# Fitting a nanobody to the aromatic loops of a DUF427 protein

This site on a DUF427 domain-containing protein poses a mixed chemical problem. Tyrosines, prolines and a tryptophan offer rings to cover, but an aspartate and an arginine sit side by side close to them. A binder has to bury nonpolar surface while accommodating both signs of charge.

Target sequence: MTLHDSRKPPGPDHPIAIEPNPKRVQVRFAGRVIADSRQALVLREASYPPVQYVPRGDVDMAALERSRHATTCPYKGEASYFTLNHAGQRAENAVWSYEHPHPAVAAIAGHLAFYPDRVESIEES

Starting nanobody (VHH): QLQLVESGGGLVQAGGSMRLSCAASRNIRDYYMGWHRQAPGKQRELVAKIYGGSADYADSVKGRFTISRDNTKNTVYLQMNSLKVEDTAVYYCAALRPPTIDPYWGQGTQVTVSS

This is the structural model for those sequences.
Amino acid sequence: MTLHDSRKPPGPDHPIAIEPNPKRVQVRFAGRVIADSRQALVLREASYPPVQYVPRGDVDMAALERSRHATTCPYKGEASYFTLNHAGQRAENAVWSYEHPHPAVAAIAGHLAFYPDRVESIEES
Amino acid sequence: QLQLVESGGGLVQAGGSMRLSCAASRNIRDYYMGWHRQAPGKQRELVAKIYGGSADYADSVKGRFTISRDNTKNTVYLQMNSLKVEDTAVYYCAALRPPTIDPYWGQGTQVTVSS
Repeated sequence: MTLHDSRKPPGPDHPIAIEPNPKRVQVRFAGRVIADSRQALVLREASYPPVQYVPRGDVDMAALERSRHATTCPYKGEASYFTLNHAGQRAENAVWSYEHPHPAVAAIAGHLAFYPDRVESIEES
Repeated sequence: QLQLVESGGGLVQAGGSMRLSCAASRNIRDYYMGWHRQAPGKQRELVAKIYGGSADYADSVKGRFTISRDNTKNTVYLQMNSLKVEDTAVYYCAALRPPTIDPYWGQGTQVTVSS
């Protein structure tokens, strides 16, 4: 089976909205600001808490190692994962990205999202 | 598979307090955790949610209810103060691990507030 056969479009029963975040988003890990952006996107999906998606260009990619872990969402596509590694501290699979998102959420291509419990902070200011 | 078990419900007089617990069968570190409630004949509604260090509440419970979590015990709590008859409902624990879309639900615990 291919992922195309299981794709589901967003709709009234599962809405997805993606909007620019007007605030500055900073992610801290192991004493370092590893992401700092004024161009983050906020993804709001159904009734779930919002997720900040930071452009890859605003992330310190040297702190990230690509993982073999992946997950699949019928609405968004396949998420790739990265492990954070800095200053002797390691957070496995702490970052995800939809490198080839489904067309309905194409805007998050090239963006990264972080688990708040695997970093020191995710701040909006 | 994540399993969630609520406890702590029961009968309480209006103005009283009650603490609900939600025990998870495994680590909840990366999960959105929340409490929902459903009164008879009504739709299930979000009461409180916690993700990372941030908590959010329905307007009807702000200032009276507090959600918290203890990741070392894989447990989420709902402290309910100044209870009203309107708070009578079955309370459900929910968990969602982003970026997935399928929440896990507990079986619920009844809270009854008598006047």

None of these binders has been made or tested, so all structures and binding effects are predictions. Numbering runs sequentially along each chain and follows no antibody scheme. Each step compares one or more swaps in the binder with the reference, meaning the best design so far.

## Step 1: L96→V

L96, in the binder's CDR3, rests against target Y48. The predicted verdict on valine is destabilizing for binding, so the starting design remains the reference. No reliable bound arrangement emerges. With the binder seated this way, the shorter side chain may reach Y48 less well.

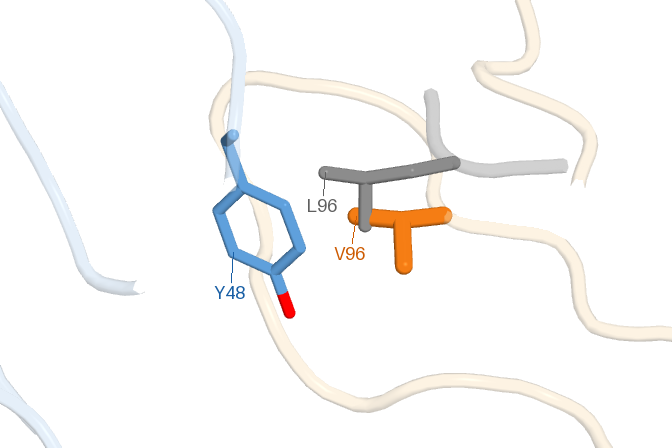
L96→V beside target Y48, with the old side chain in gray, the new one in orange and the target in blue. The close-ups each come from a single predicted structure, whose polar contacts are dashed; the text counts only contacts that most of the models share.

## Step 2: D30→Y

D30, in CDR1, touches target Y115 and R118 and forms a salt bridge with the arginine. Incorporating tyrosine is predicted to reduce affinity sharply, and the swap is dropped. The ring cannot be placed with confidence. Presumably nothing in this background makes up for the lost charge pair.

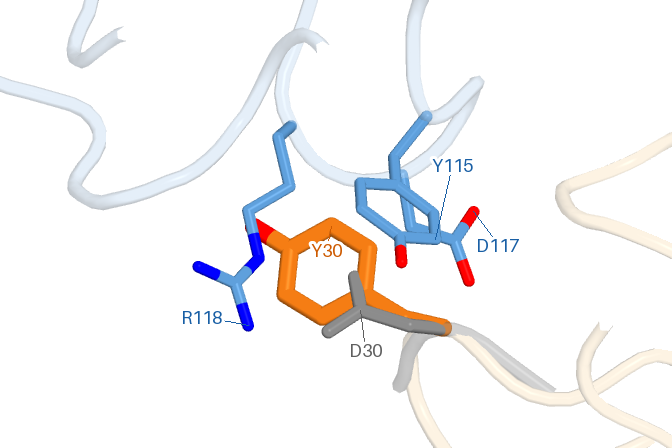
D30→Y overlaid on the reference pose, with target Y115, D117 and R118.

## Step 3: D30→W/K49→L/R97→Y

Binder D30 pairs with target R118, K49 in CDR2 contacts target P49, and R97 in CDR3 holds a positive charge near R118. For this trio, the model expects binding to fall steeply, and none is kept. The new contacts are uncertain. Losing the salt bridge may outweigh any relief of repulsion, but the swaps cannot be judged separately.

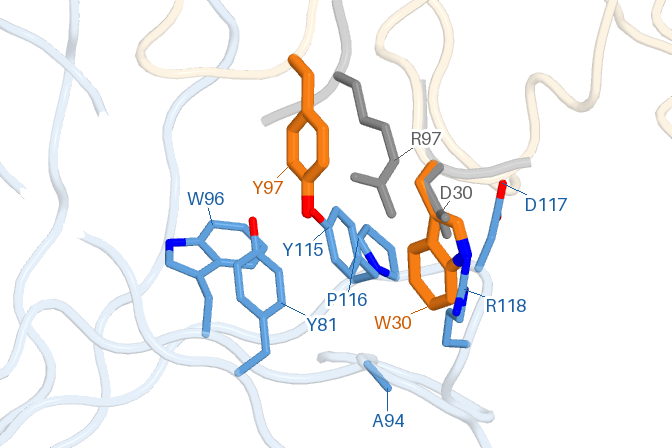
R97→Y and D30→W overlaid on the reference pose, with target residues including W96, Y115 and R118.

## Step 4: Y32→N

Y32, in CDR1, lies against target Y48 and P49 and hydrogen bonds to the P49 backbone. Asparagine is computed to be strongly destabilizing for binding, so tyrosine stays. The complex is poorly defined, plausibly because a small polar amide cannot cover those target rings.

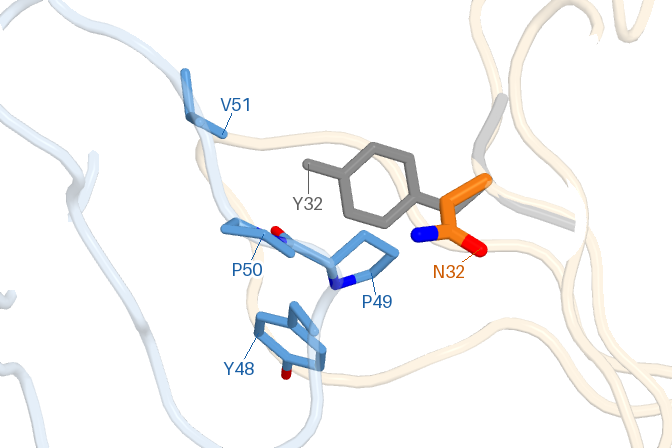
Y32→N overlaid on the reference pose, with target Y48, P49, P50 and V51.

## Step 5: D30→L

Leucine replaces the aspartate that meets target Y115 and R118. This swap is predicted to reduce affinity greatly and is discarded. The model finds no convincing fit. Leucine branches much as aspartate does but is uncharged, which suggests that the starting arrangement depends on the carboxylate.

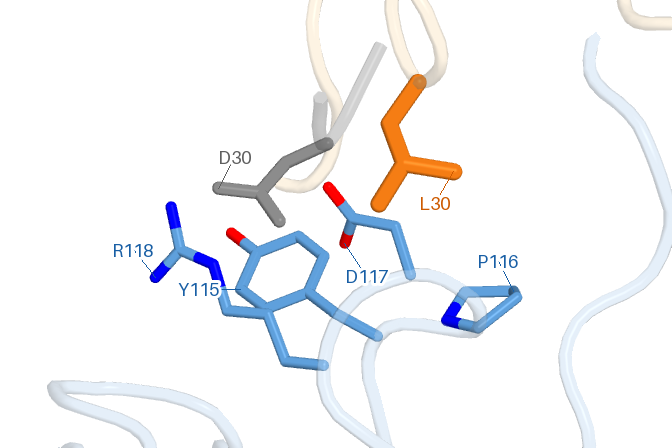
D30→L with target Y115, P116, D117 and R118.

## Step 6: Y32→D

Aspartate takes the place of the binder ring that covers target Y48 and P49. The model expects binding to fall a long way, and the reference stands. No dependable contacts can be read. A carboxylate is costly to strip of water, and this uncharged patch probably offers little in return.

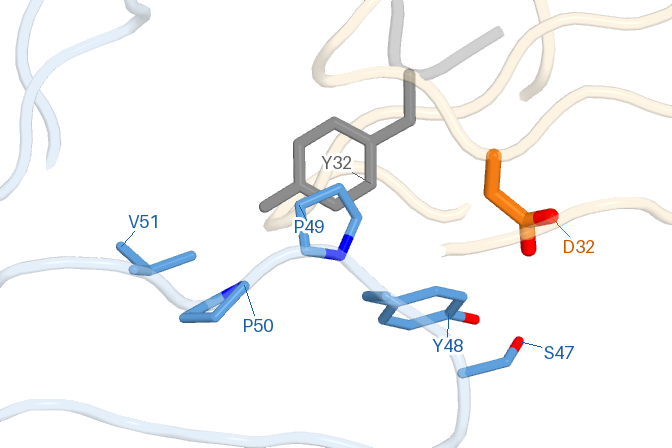
Y32→D with the target stretch from S47 to V51.

## Step 7: P99→F

P99, in CDR3, nestles among target Y81, W96 and Y98, and its backbone hydrogen bonds to target K76. The modelled verdict on phenylalanine is severely destabilizing for binding, so proline is retained. The variant's placement is unresolved. Proline's compact ring suits aromatic faces and restrains the loop, whereas phenylalanine may both crowd the site and loosen the backbone.

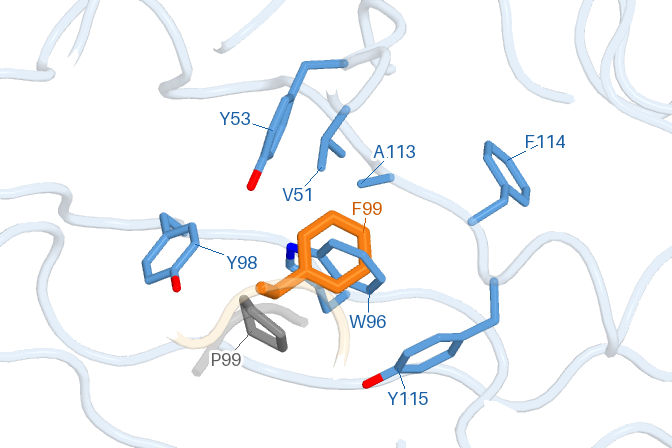
P99→F overlaid on the reference pose, with target residues including W96, Y98 and Y115.

## Step 8: P98→G

Binder P98 touches target W96 and makes a backbone hydrogen bond to target Y115. Incorporating glycine is expected to cut affinity heavily, and it is not adopted. No settled complex results. Glycine removes the ring and frees the backbone, likely making CDR3 harder to hold in its binding shape.

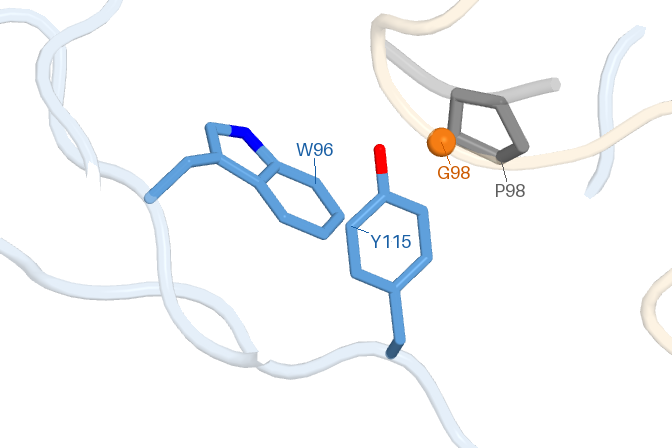
P98→G with target W96 and Y115.

## Step 9: G53→R/P98→Y/P99→I

G53, in CDR2, has no steady partner, while both binder prolines meet the aromatic patch around target W96. For these swaps, the model expects binding to drop drastically, and the set is rejected. There is no trustworthy geometry to inspect. Proline loss is a reasonable suspect given steps 7 and 8, though the arginine's share is unknown.

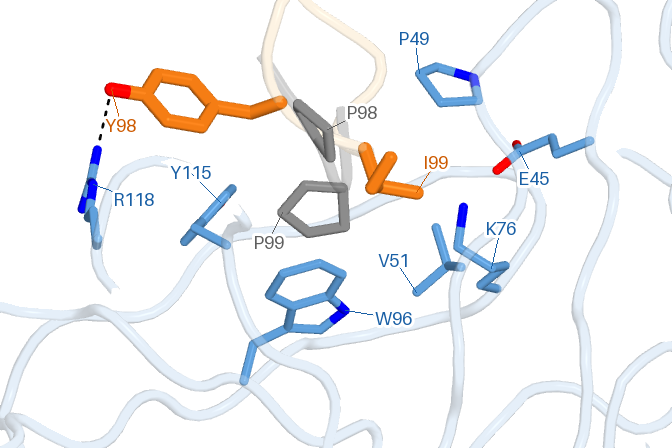
P99→I and P98→Y with target residues including K76, W96 and Y115.

## Step 10: Y51→R

Y51, in CDR2, leans on target P116. Arginine is predicted to be highly destabilizing for binding, leaving the reference unchanged. Where it would sit is unclear. A flexible, charged chain is probably a poor substitute for an aromatic face against proline.

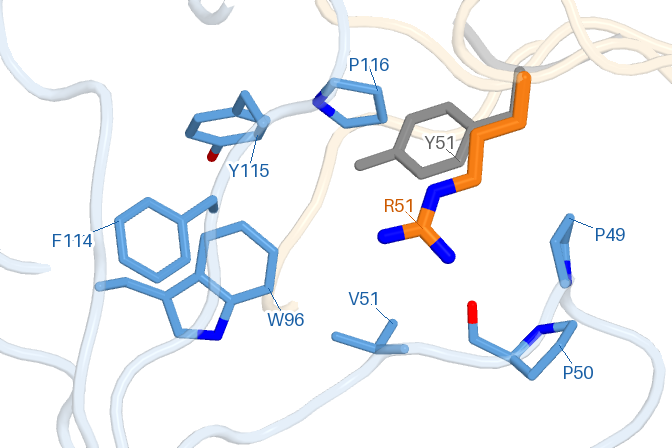
Y51→R overlaid on the reference pose, with target residues including P49, Y115 and P116.

## Step 11: R29→K/K49→L/L96→I

R29, in CDR1, touches target D117 and lies near the like charge of R118. Binder K49 and L96 contact target P49 and Y48, respectively. Together the swaps are predicted to reduce affinity substantially, and none carries forward. Without a credible bound structure, the contacts do not explain the loss. K49→L also appears in step 3 but is not isolated in either case.

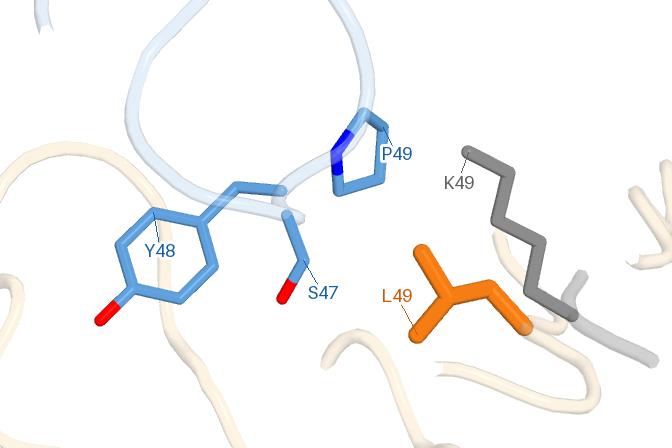
K49→L with target S47, Y48 and P49.

## Step 12: I101→P

I101, in CDR3, fits among target H14, Y48, C73, P74 and Y75, with a backbone hydrogen bond to Y48. For proline, the model expects binding to fall, so isoleucine stays. The new fit is uncertain. Proline has less reach and restricts the backbone, and either could disturb this pocket.

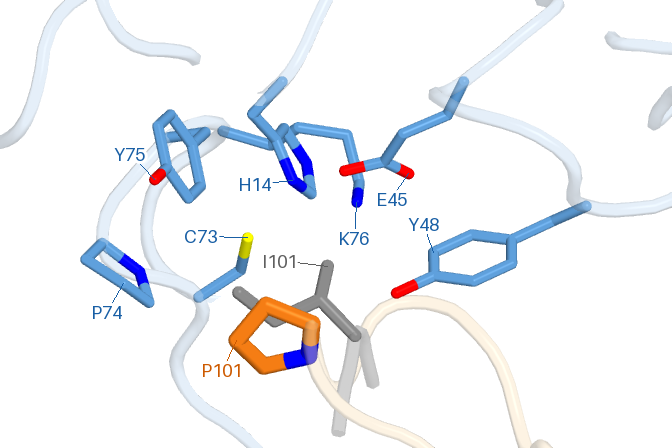
I101→P overlaid on the reference pose, with target residues including H14, Y48, P74 and Y75.

## Step 13: I101→M

Methionine replaces the same isoleucine between target Y48 and the P74 and Y75 loop. The computed verdict is strongly destabilizing for binding, and the swap is set aside. No clear docking emerges. Since methionine is also nonpolar, the pocket seems to need isoleucine's stiff, branched shape as well.

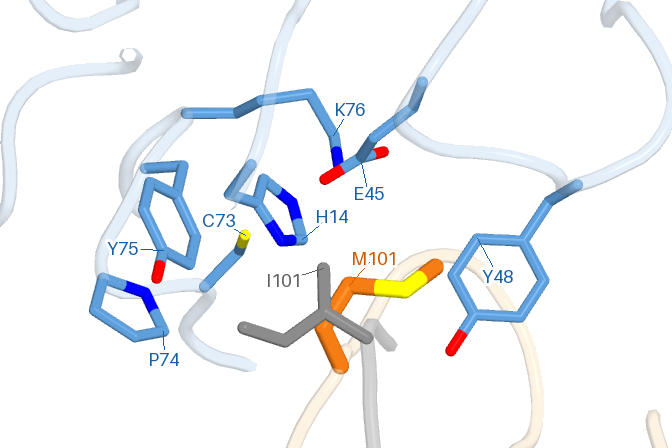
I101→M with target residues including Y48, C73, P74 and Y75.

## Step 14: D30→T/G52→D/D102→Y

Binder D30 bridges to target R118, G52 in CDR2 only grazes target P116 and D117, and D102 in CDR3 has no consistent contact. Incorporating the set is expected to lower affinity greatly, so the reference holds. The variant cannot be positioned reliably. The lost salt bridge and a new acid near D117 could both contribute.

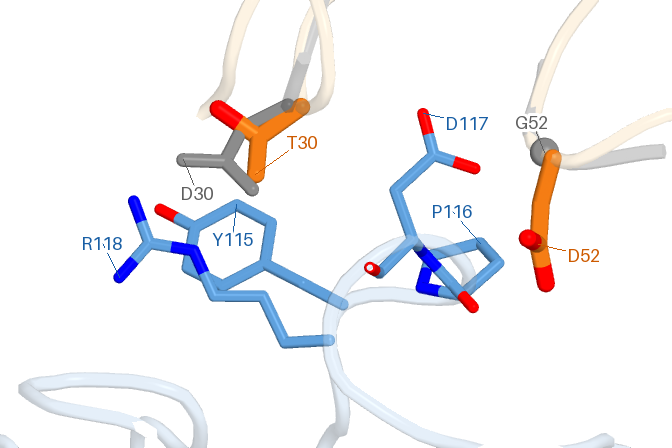
D30→T and G52→D overlaid on the reference pose, with target Y115 through R118.

## Step 15: Y51→W

Tryptophan replaces the CDR2 tyrosine resting on target P116. The model expects binding to rise sharply, and this variant becomes the reference.

W51 keeps P116 and also reaches target P49 and Y115. The larger indole apparently spans two target loops, burying more surface with one rigid group. That seems to outweigh the packing lost elsewhere, between binder D30 and target R118 and between binder I101 and target C73.

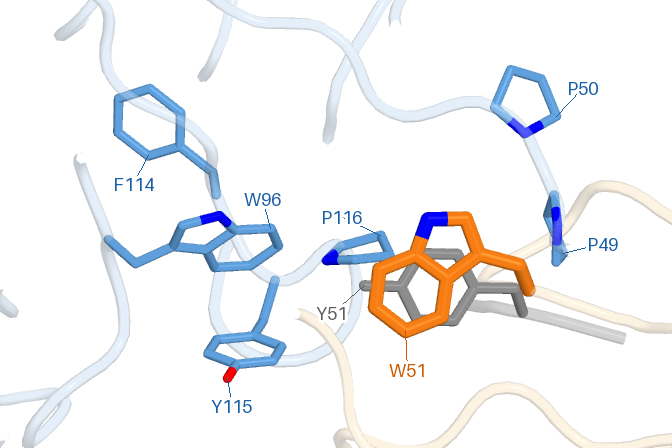
Y51→W with target residues including P49, Y115 and P116.

## Step 16: Y32→L

With W51 in place, binder Y32 still covers target Y48 and P49 and hydrogen bonds to the P49 backbone. The predicted verdict on leucine is stabilizing for binding, so L32 joins the reference.

Leucine keeps the contacts with both rings and gives up the hydrogen bond. Binder P98 also leaves target W96, and I101 loses its backbone bond to target Y48. Taken with asparagine and aspartate, tried before W51 was present, this suggests that nonpolar coverage matters most here. The contacts alone do not explain why leucine ranks above tyrosine.

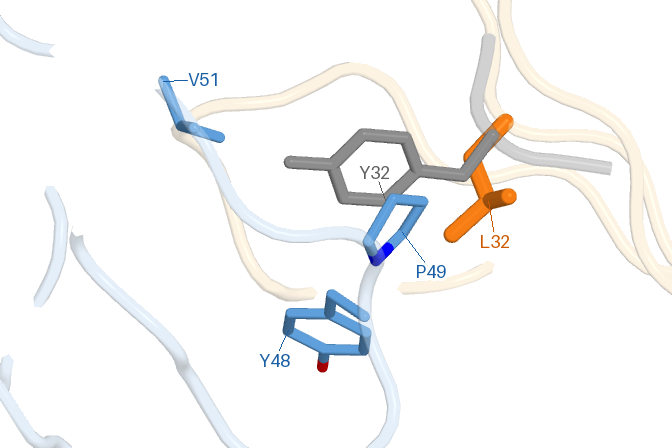
Y32→L with target Y48, P49 and V51.

## Step 17: R29→I/D30→Y/L96→V

Binder R29 now touches target D117 and the similarly charged R118, D30 forms its salt bridge with R118, and L96 meets target Y48. Incorporating these swaps is predicted to boost affinity, and all three carry forward.

The binder shifts on the target. I29 has no steady contact, Y30 lies against target P116 and D117, and V96 still reaches Y48. Binder L32 trades target P49 for S47, and W51 loses P116. Binder K49 gains packing against S47 and exchanges its hydrogen bond to that residue's backbone for another to the same serine.

D30→Y and L96→V each lower predicted binding alone in the starting design, so context matters. Perhaps W51 and L32 support a seating that can spare the D30 salt bridge, while removing R29 eases repulsion. No single swap can take the credit.

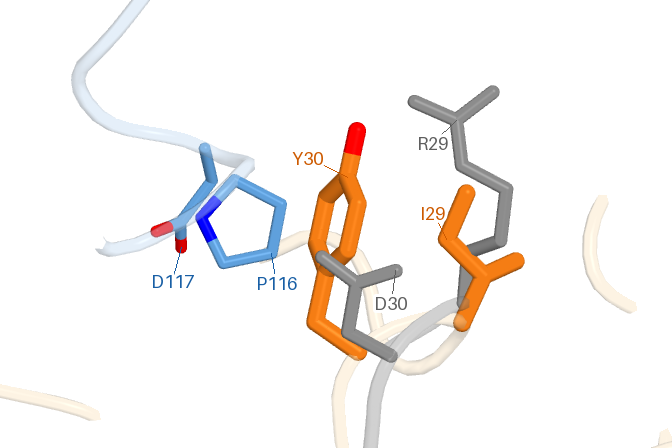
D30→Y and R29→I with target P116 and D117, the old binder overlaid on the new pose.

## Step 18: Y30→W/P98→N/P99→N

Binder Y30 contacts target P116 and D117, and P98 now meets target Y48 and V51. Binder P99 sits among target Y81, W96, Y98 and Y115, with backbone hydrogen bonds to K76 and Y98. For this combination, the model expects binding to fall steeply, and it is dropped.

The bound arrangement is no longer well defined. Flexible, polar asparagines probably suit the aromatic patch poorly, in line with the other proline replacements, although W30 may contribute too.

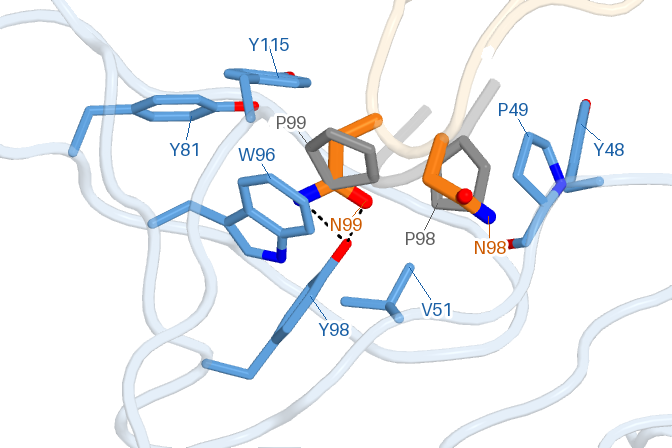
P99→N and P98→N with target residues including Y48, Y81, W96 and Y98.

## Step 19: R97→Q

Binder R97 touches target P49 and Y115 and forms a salt bridge with D117, while staying near the positive R118. Glutamine is computed to be roughly neutral for binding, so the reference keeps arginine.

Q97 retains Y115 and hydrogen bonds to D117. Binder P98 gains target P49, I101 gains target H14, and P99 loses target Y81. Removing the charge gives up an attraction and a repulsion together, and these may about cancel.

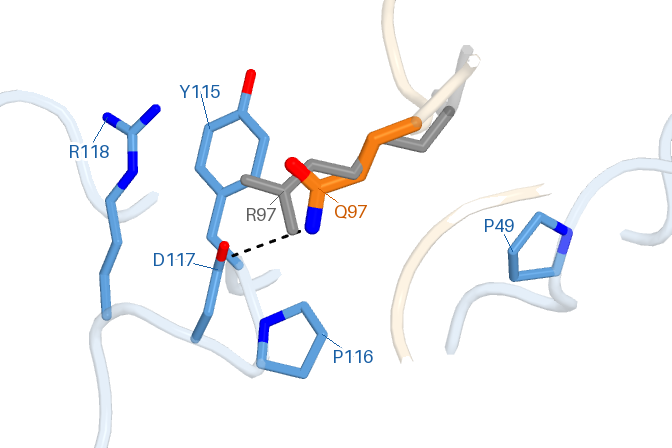
R97→Q with target P49 and Y115 through R118.

## The best design and what this target wants

The best design overall is the step 17 variant, R29→I/D30→Y/Y32→L/Y51→W/L96→V relative to the start. It is predicted to bind far better than the starting nanobody, and its interface is modelled with confidence.

Final sequence: QLQLVESGGGLVQAGGSMRLSCAASRNIIYYLMGWHRQAPGKQRELVAKIWGGSADYADSVKGRFTISRDNTKNTVYLQMNSLKVEDTAVYYCAAVRPPTIDPYWGQGTQVTVSS

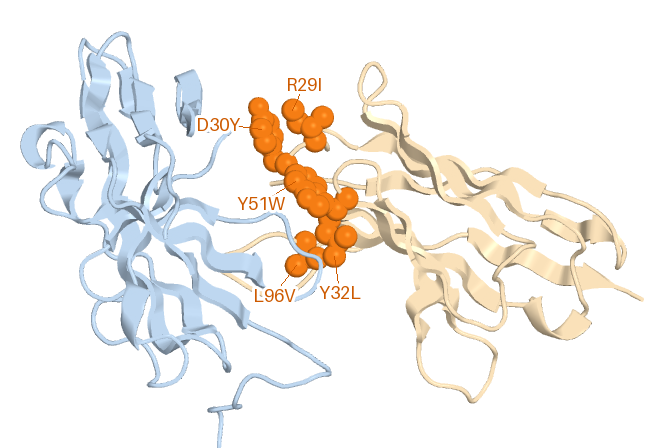
The final complex, with the target in pale blue, the binder in pale orange and the side chains that differ from the start as orange spheres.

The predictions favor a stiff, closely fitted CDR3. Binder P98 belongs against target Y48 and V51, P99 in the aromatic cluster around target W96, and branched I101 against target Y48, P74 and Y75. Nearby, binder V96 also meets Y48, and T100 touches target T71.

Outside CDR3, they favor a large aromatic at binder position 51, where tryptophan gives the largest predicted gain and ends up over target P49 and P50. Binder position 32 does best with nonpolar leucine beside target S47 and Y48, while binder K49 supplies a hydrogen bond to S47.

Preferences near target D117 and R118 depend on context. Binder position 97 accepts arginine or glutamine. Position 30 favors aspartate in the starting arrangement, and tyrosine fits only in the shifted one, alongside its companion swaps.

The predictions argue against replacing either proline, reshaping I101, putting small polar residues at 32 or arginine at 51, and removing the D30 salt bridge without supporting changes.